# Editing a nanobody against an XRE family regulator

The surface this nanobody covers is a patch of helices and connecting loops on an XRE family transcriptional regulator from Morganellaceae. It mixes charged side chains, hydrophobic ones and exposed backbone.

Target sequence: MQSSDRLRIEREKLGLTQIEIAKTCGVSYRTYCDYEAGKTEPKASFFAQLDEMGADVLFILTGQYSAKSNISVEEQKLIENYRAMSEESRLNMQAVGNVFAQSTSGKRIKNG

Starting nanobody: QVQLVESGGGMVQPGGSLRLSCAASGFTISYHAMSWVRRAPGKGPEWVSYIIGRSGITDYADSVKGRFTISRDNAKNTLYLQMNSLKPEDTALYYCARRVIRDGDEIYDIWGQGTQVTVSS

Folding the sequences together gives this model.
């Protein structure tokens, strides 16, 4: 599967026709169709637009889904809260997280 | 879980106005093509309007052009339909729906429960 095929997959997932995505990205319909046919490669700025539109650009370019595609709603909330914390609070949260993770792995983490 | 919930329907007199809302959860509405579709009594579904992608390009059925305005608030993940100059023929159950494409075919994969709009004197 080529990157051009993965571009089609991401467009269809977003529910956009080739005409609509071309219009949204400011390229001609023919230019966009050439991208999906693998005839020409898009510029980096085009992929930046796709990212802002919610396409998985890492998947398009590499075949591997981005981490954001695999993060649950609960995990996203934890990440957002973590990023809003002070540096000191983040370090404390890391220490607490390490302790709880060790207890579930079957290793005694309460030796300290 | 992905979900669409419509609200804002009701009874109005001809010439009146209503604003419908569609709250989305489990996905980002500004990434997708979102539509309003209506079903009048005894009739099949009729496409009303869409708004697409982050560009926000819109289109309308001829029967509602100039009277209805589709919009969204991306911060609230909510789609709107402002309906002005309402007519008895606008009486219908109004749904919001998300469009996907499957093997080149345009389909609506997520629907709300609908909100009733009744225009009568």
């Amino acid at each position: 599967m080529q990157s051009s095929d993965r571009l089609r997959i991401e467009r269809e997932k977003l529910g956009l026709t080739q005409i609509e995505i071309a219009k949204t990205c400011g390229v001609s319909y023919r230019t966009y169709c050439d991208y999906e046919a693998g005839k020409t490669e898009p510029k980096a700025s085009f992929f930046a637009q796709l990212d802002e539109m919610g396409a998985d650009v890492l998947f398009i370019l590499t075949g591997q889904y981005s981490a954001k595609s695999n993060i649950s709603v609960e995990e996203q909330k934890l990440i957002e809260n973590y990023r809003a914390m002070s540096e000191e609070s983040r370090l404390n949260m890391q220490a607490v997280g390490n302790v709880f993770a060790q207890s579930t792995s079957g290793k005694r983490i309460k030796n300290g | 879980q992905v979900q669409l919930v419509e609200s804002g329907g009701g009874m109005v007199q001809p010439g009146g106005s209503l604003r419908l809302s569609c709250a989305a959860s489990g996905f980002t509405i500004s990434y997708h093509a979102m539509s309003w579709v209506r079903r009048a009594p005894g009739k099949g579904p009729e496409w009303v309007s869409y708004i697409i992608g982050r560009s926000g390009i819109t289109d309308y059925a001829d029967s509602v052009k100039g009277r209805f305005t589709i919009s969204r608030d991306n911060a609230k993940n909510t789609l709107y339909l402002q309906m002005n100059s309402l007519k008895p023929e606008d009486t219908a159950l109004y749904y919001c729906a998300r469009r996907v494409i499957r093997d080149g075919d345009e389909i609506y994969d997520i629907w709300g429960q609908g909100t009733q709009v009744t225009v009568s004197s």

All structures and effects described here are predictions from a model, and none has been tested by experiment. Residues are numbered sequentially along each chain, not by an antibody scheme.

At the start, the binder's CDR1 lies against target Leu14, Met53 and Gly54. CDR2 reaches from target Glu20, Lys23 and Thr24 to Glu52 and Met53, while CDR3 follows the target from Glu12 to Glu20.

## Y50F/D103N

The first mutant removes the hydroxyl from binder Tyr50 in CDR2 and the charge from Asp103 in CDR3. These residues only graze target Glu20 and Glu12, respectively. In the presence of Y50F/D103N, predicted binding appears diminished, so the starting design stays.

Phe50 has no lasting contact, and Asn103 still just brushes Glu12. Such faint contacts explain little, and the two edits cannot be judged separately.

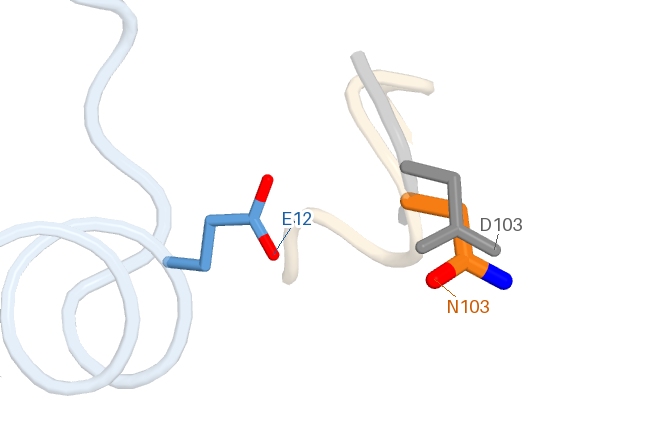
D103N beside target Glu12, with the old side chain in gray, the new one in orange and the target in blue. The close-ups each come from a single predicted structure, whose polar contacts are dashed; the text follows the consensus of the predictions, so the two can differ.

## Y31D

Binder Tyr31 in CDR1, which rests on target Met53 and Gly54, becomes a small, negative aspartate. My guess from the modelling is that Y31D greatly weakens binding, and it is dropped.

The nanobody can no longer be placed reliably on the target. The starting arrangement may depend on the packing that the ring supplies.

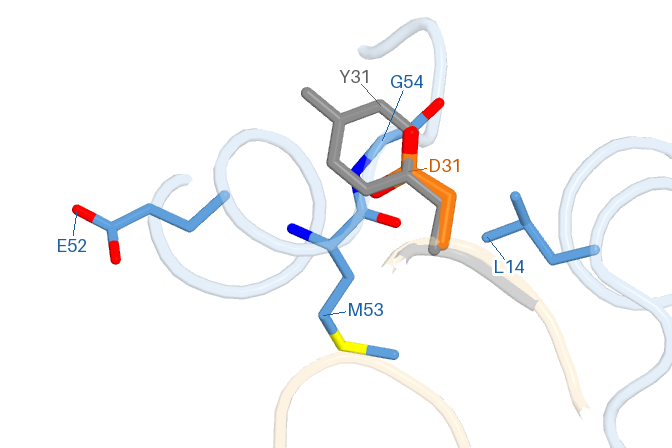
Y31D laid onto the earlier design's pose, with target Leu14, Glu52, Met53 and Gly54.

## Y31H

Histidine offers a smaller, more polar ring where binder Tyr31 meets target Met53 and Gly54. Against the best design so far, Y31H is predicted to make a far poorer binder, so tyrosine remains.

Again no convincing placement emerges. In this arrangement, merely having a ring seems insufficient, and tyrosine's larger surface may matter.

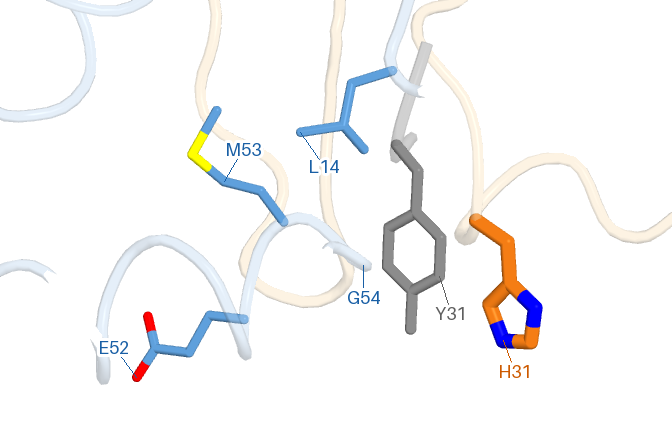
Y31H with target Leu14, Glu52, Met53 and Gly54.

## E106V

Binder Glu106 in CDR3, in marginal contact with target Thr17, becomes valine. Following E106V, the nanobody is predicted to bind more strongly, and this mutant becomes the best design so far.

Val106 also only skims Thr17, but the whole binder shifts. Its Tyr50 now packs against target Leu16 and Glu20, and its Arg54 hydrogen-bonds to the backbone of target Gly54. Binder Tyr31 leaves Met53 and Gly54, and binder Ile52 leaves Glu20. The gain may come from this repositioning, or from removing a negative charge near an acidic patch.

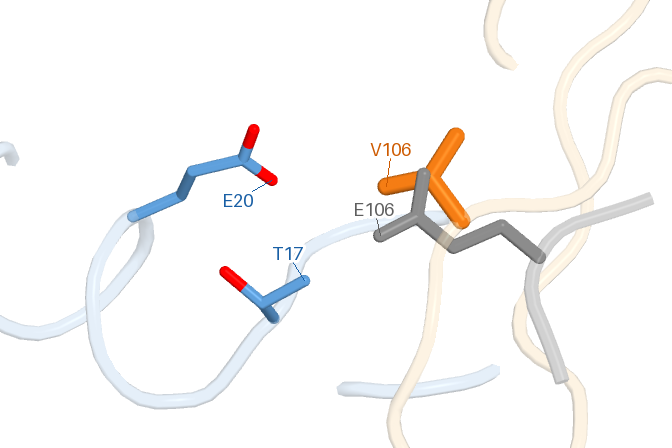
E106V with target Thr17 and Glu20.

## I101V/G104N

In CDR3, Ile101 is shortened to valine and Gly104 becomes asparagine. Ile101 lies against target Glu12, Gly15 and Leu16, while Gly104 hardly reaches target Thr17. With I101V/G104N present, computed binding appears enhanced, and both edits are carried forward.

Val101 covers Gly15, Leu16 and Thr17. Asn104 packs against target Thr17 and Gln18, and hydrogen-bonds to target Arg11 and to both the side chain and backbone of Gln18. Binder Asp103 gains a backbone hydrogen bond to Glu12, bringing their negative charges close, while binder Arg54 loses its packing on target Gly54. The new hydrogen bonds are a plausible benefit, though this mutant isolates neither edit.

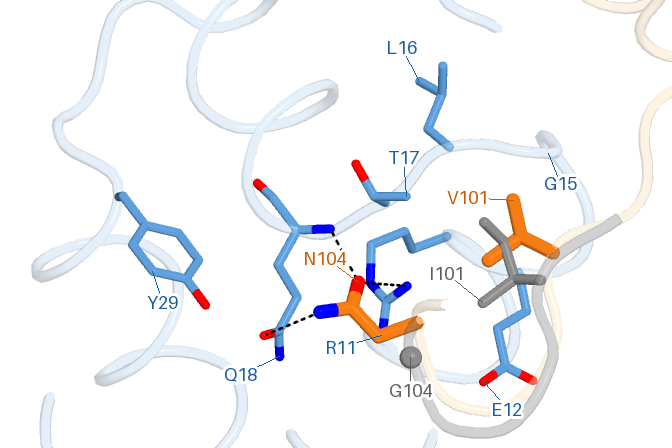
I101V/G104N with target Arg11, Glu12, Gly15, Leu16, Thr17, Gln18 and Tyr29.

## D103P

Proline replaces binder Asp103, whose backbone bonds to target Glu12 despite their like charges. My reading of the prediction is that D103P weakens binding, so aspartate stays.

Pro103 touches Glu12 without the hydrogen bond. Binder Val101 gains contact with Glu12, but it and Asn104 both lose target Thr17, and Asn104 loses its bond to the Gln18 backbone. Proline lacks a backbone NH and restricts loop shape, which probably costs more than relieving the repulsion returns.

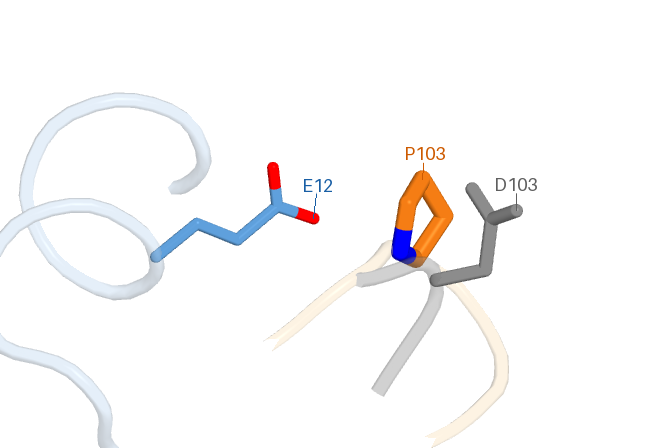
D103P beside target Glu12.

## R99K

Binder Arg99 in CDR3 hydrogen-bonds to the backbone of target Gly15 and forms a salt bridge with target Glu20. Lysine keeps the charge on a smaller tip. Compared with the best design so far, R99K is predicted to give a better binder, and it is adopted.

Lys99 makes the same interactions, so the contacts do not explain the gain. Its compact amine may simply fit this spot more comfortably.

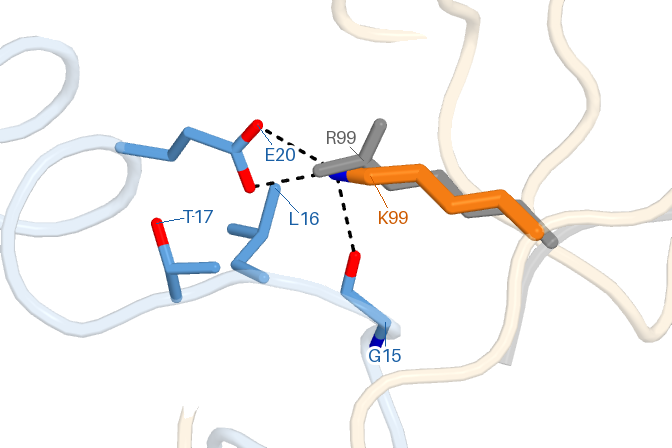
R99K with target Gly15, Leu16, Thr17 and Glu20.

## I52L

Binder Ile52 in CDR2, by now resting on target Leu16 and Met53, becomes its isomer leucine. Following I52L, the nanobody is expected to bind about as strongly as before, and isoleucine is retained.

Leu52 keeps Leu16 but loses Met53. The position appears to tolerate a small change in hydrophobic shape.

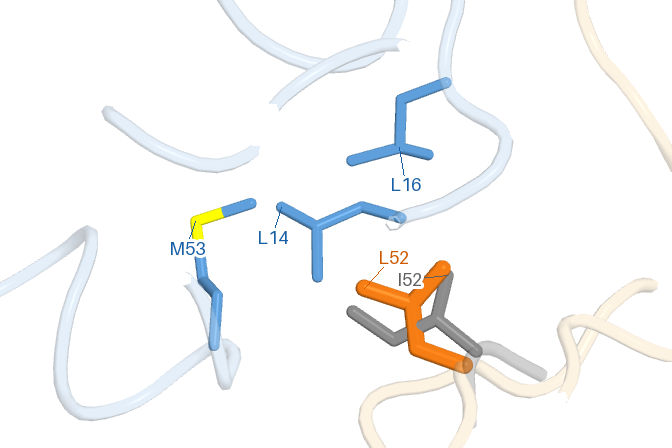
I52L with target Leu14, Leu16 and Met53.

## V101N

Asparagine puts a polar amide where binder Val101 covers target Gly15, Leu16 and Thr17. In the presence of V101N, modelled binding appears sharply diminished, and the edit is discarded.

Asn101 touches the same residues, but its neighbours change. Binder Asp103 loses its backbone bond to target Glu12, and Asn104 loses packing on target Gln18 while gaining a hydrogen bond to target Tyr29. A likely reason for the drop is that the amide sheds water without finding good partners, unsettling the loop.

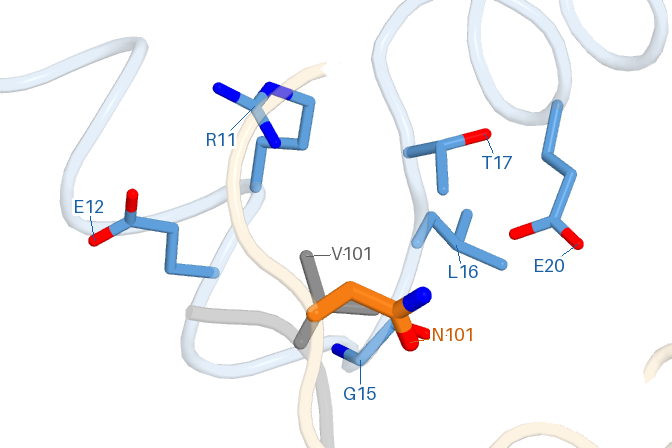
V101N with target Arg11, Glu12, Gly15, Leu16, Thr17 and Glu20.

## K99I

Binder Lys99, which links the target's Gly15 backbone and Glu20, becomes a branched, hydrophobic isoleucine. Going by the model, my guess is that K99I severely weakens binding, so lysine stays.

No dependable bound arrangement is found. Isoleucine can supply neither the hydrogen bond nor the salt bridge that lysine and arginine both make, which suggests that these anchor the binder.

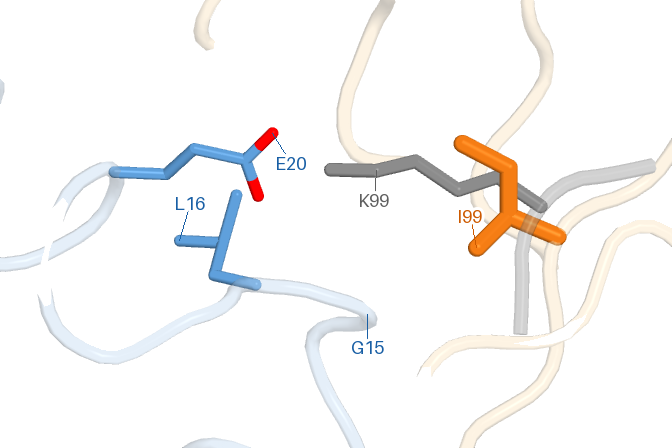
K99I laid onto the earlier design's pose, with target Gly15, Leu16 and Glu20.

## D105E

This edit lengthens binder Asp105, a CDR3 residue with no consistent target contact. Against the best design so far, D105E is predicted to leave binding essentially unchanged, and it is not taken up.

Glu105 finds no partner either, as might be expected when the charge is preserved away from the contact surface.

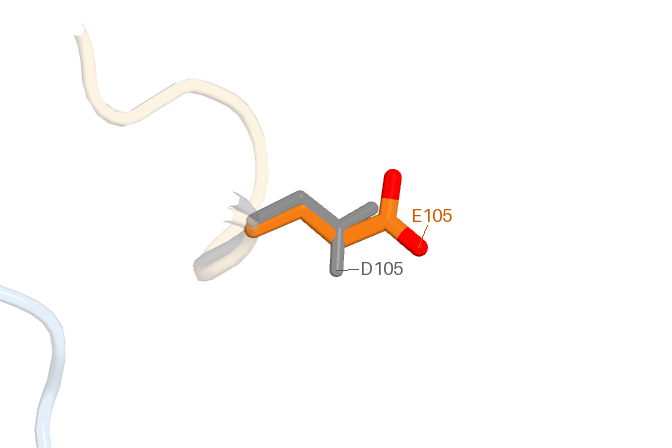
D105E, with no target residue near enough to draw.

## I52F/K99L

Binder Ile52, against target Leu16 and Met53, grows to phenylalanine. Binder Lys99, the partner of target Gly15 and Glu20, becomes leucine. Following I52F/K99L, the nanobody is predicted to bind much more weakly, and neither edit is kept.

Its position on the target becomes uncertain. Losing the positive charge could be enough, given K99I, but the effect of Phe52 alone is unknown.

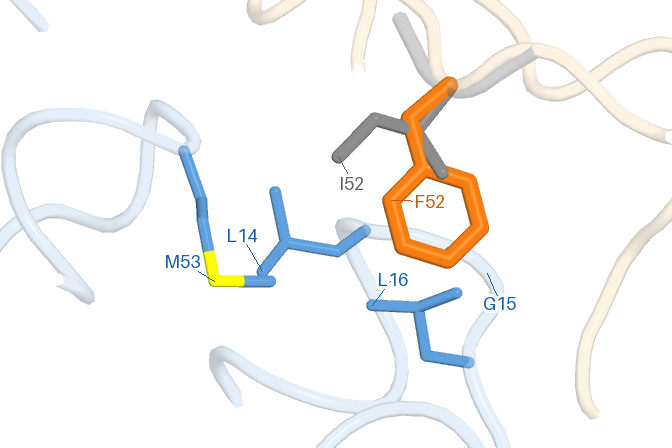
I52F laid onto the earlier design's pose, with target Leu14, Gly15, Leu16 and Met53.

## Y50N/D59K

In CDR2, Tyr50 shrinks to asparagine and Asp59 reverses its charge. Tyr50 lies on target Leu16 and Glu20, and Asp59 forms a salt bridge with target Lys23. With Y50N/D59K present, predicted binding appears greatly diminished, so both edits are dropped.

The model cannot settle on a complex. Asn50 gives up the aromatic surface and Lys59 would face another positive charge, so either or both could be responsible.

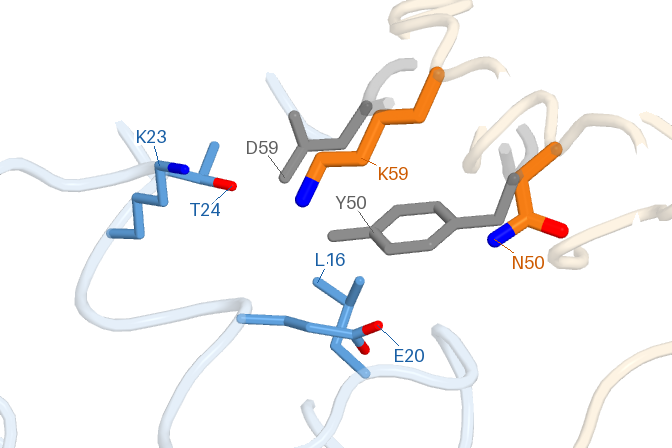
Y50N/D59K with target Leu16, Glu20, Lys23 and Thr24.

## I29F

Binder Ile29 in CDR1, which has no stable contact with the target, becomes phenylalanine. My guess from the computed result is that I29F leaves binding about the same, and isoleucine stays.

Phe29 also makes no regular contact. Binder Arg54 regains packing on target Gly54, while binder Tyr31 loses a contact it has acquired with target Val73. These changes may be minor or may cancel.

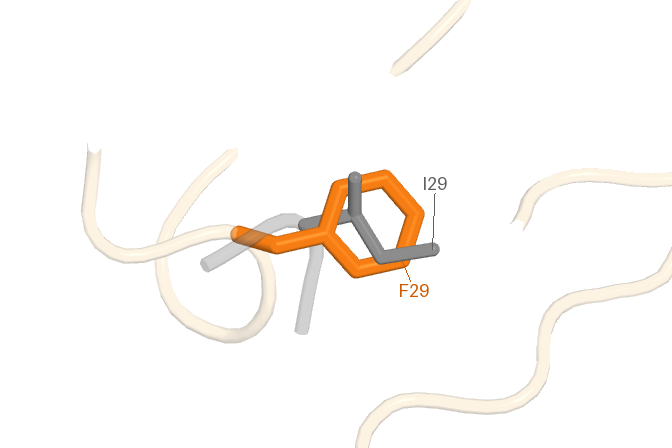
I29F, with no target residue within drawing distance.

## Y31D in the current design

Aspartate again replaces binder Tyr31, which now leans on target Val73 instead of Met53 and Gly54. Against the best design so far, Y31D is predicted to give a roughly equal binder, and it is not adopted.

Asp31 holds no contact with the target. The same edit is very costly in the starting design, so the shifted binder, with its added CDR2 and CDR3 contacts, apparently no longer relies on this ring. A position's importance can depend on the rest of the design.

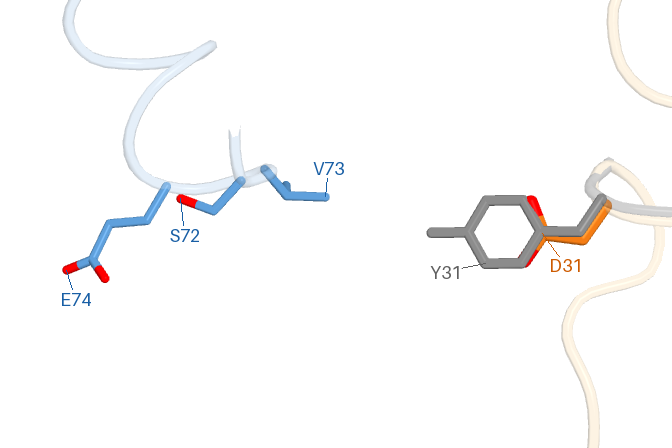
Y31D with target Ser72, Val73 and Glu74.

## Y31D/I52L

This mutant combines edits at binder Tyr31, on target Val73, and binder Ile52, on target Leu16 and Met53. Following Y31D/I52L, modelled binding is about as strong as before, and the pair is set aside.

Asp31 just grazes Val73, and Leu52 retains only Leu16. Each edit is tolerated alone in this background, and combining them reveals no extra cost.

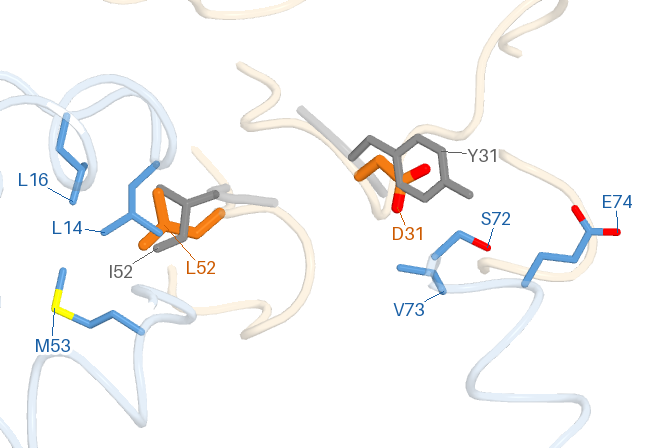
Y31D/I52L with target Leu14, Leu16, Met53, Ser72, Val73 and Glu74.

## Y31T

A small, uncharged threonine replaces binder Tyr31 beside target Val73. In the presence of Y31T, predicted binding appears unaffected, and tyrosine remains.

Thr31 makes no persistent contact, supporting the inference that packing on Val73 contributes little.

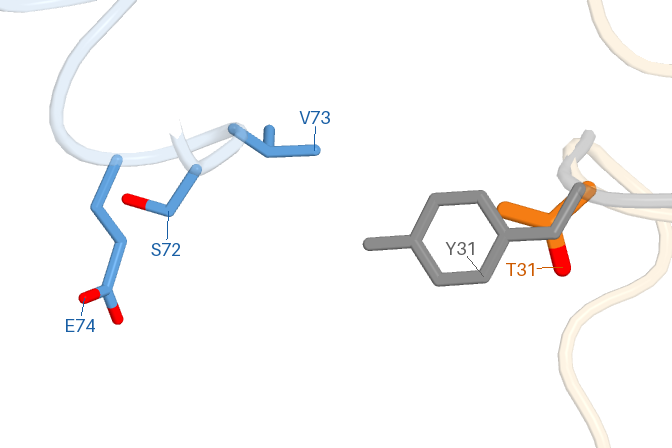
Y31T with target Ser72, Val73 and Glu74.

## N104M

Binder Asn104 packs against target Thr17 and Gln18 and hydrogen-bonds to the Gln18 side chain and backbone. Methionine is longer and nonpolar. From the prediction, my guess is that N104M weakens binding, so asparagine is kept.

Met104 preserves only the packing on Gln18. Binder Asp103 gains a salt bridge with target Arg8, but this apparently does not make up for the lost hydrogen bonds and Thr17 contact.

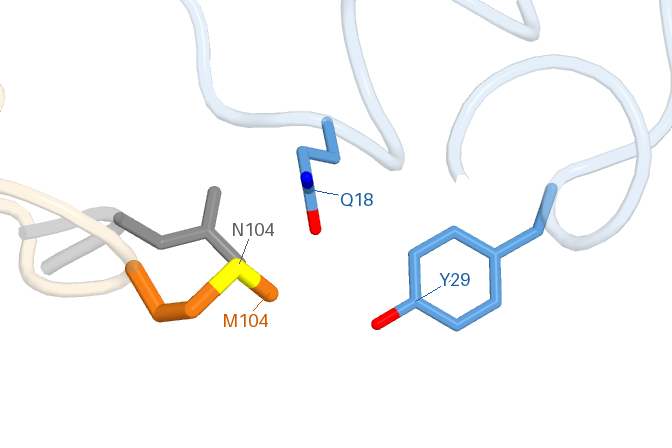
N104M with target Gln18 and Tyr29, the old binder laid onto the new pose.

## T28A/K99R

Binder Thr28 in CDR1, with no regular target contact, becomes alanine. Binder Lys99, bonded to target Gly15 and Glu20, returns to arginine. Against the best design so far, T28A/K99R is predicted to make a poorer binder, and neither edit is kept.

Ala28 remains without a partner, and Arg99 makes the same interactions as lysine. The earlier R99K mutant points to arginine as the likelier cause, though an effect of T28A cannot be excluded.

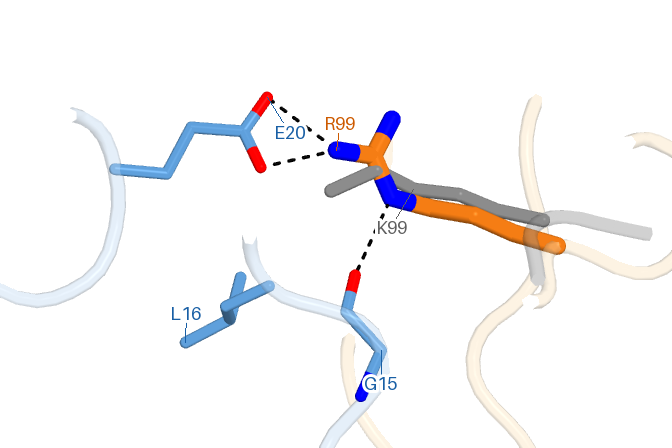
K99R with target Gly15, Leu16 and Glu20.

## The resulting design

The best design overall carries R99K/I101V/G104N/E106V. It is predicted to bind far better than the starting nanobody, with moderate confidence in the modelled interface.

Final sequence: QVQLVESGGGMVQPGGSLRLSCAASGFTISYHAMSWVRRAPGKGPEWVSYIIGRSGITDYADSVKGRFTISRDNAKNTLYLQMNSLKPEDTALYYCARKVVRDNDVIYDIWGQGTQVTVSS

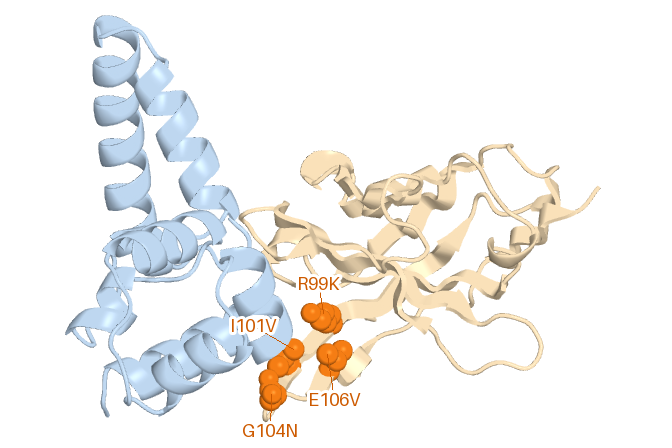
The whole final complex, with the target in pale blue, the binder in pale orange and the side chains that differ from the start as orange spheres.

## What this target wants from a binder

The predictions favor a CDR3 that follows the target from Glu12 to Glu20. Binder position 99 wants a positive side chain, preferably lysine, to reach the Gly15 backbone and Glu20. Position 101 suits a compact hydrophobic residue such as valine over Gly15, Leu16 and Thr17. Position 104 suits asparagine, which hydrogen-bonds to Gln18, and position 103 a backbone free to bond to Glu12. Valine is favored over glutamate at 106, although it makes little direct contact.

In CDR2, the favored arrangement puts aromatic Tyr50 on target Leu16 and Glu20, isoleucine or leucine at 52 on Leu16, and acidic Asp59 opposite target Lys23. The evidence for positions 50 and 59 comes only from paired edits. Binder Ser55 and Ile57 also contact target Met53, but no mutant tests them. Once this arrangement is in place, binder positions 29, 31 and 105 tolerate the substitutions tried.

The predictions argue against a hydrophobic residue at 99, asparagine at 101, proline at 103, methionine at 104, and removing the ring at 50 while reversing the charge at 59. They also argue against replacing binder Tyr31 with aspartate or histidine while it still rests on target Met53 and Gly54.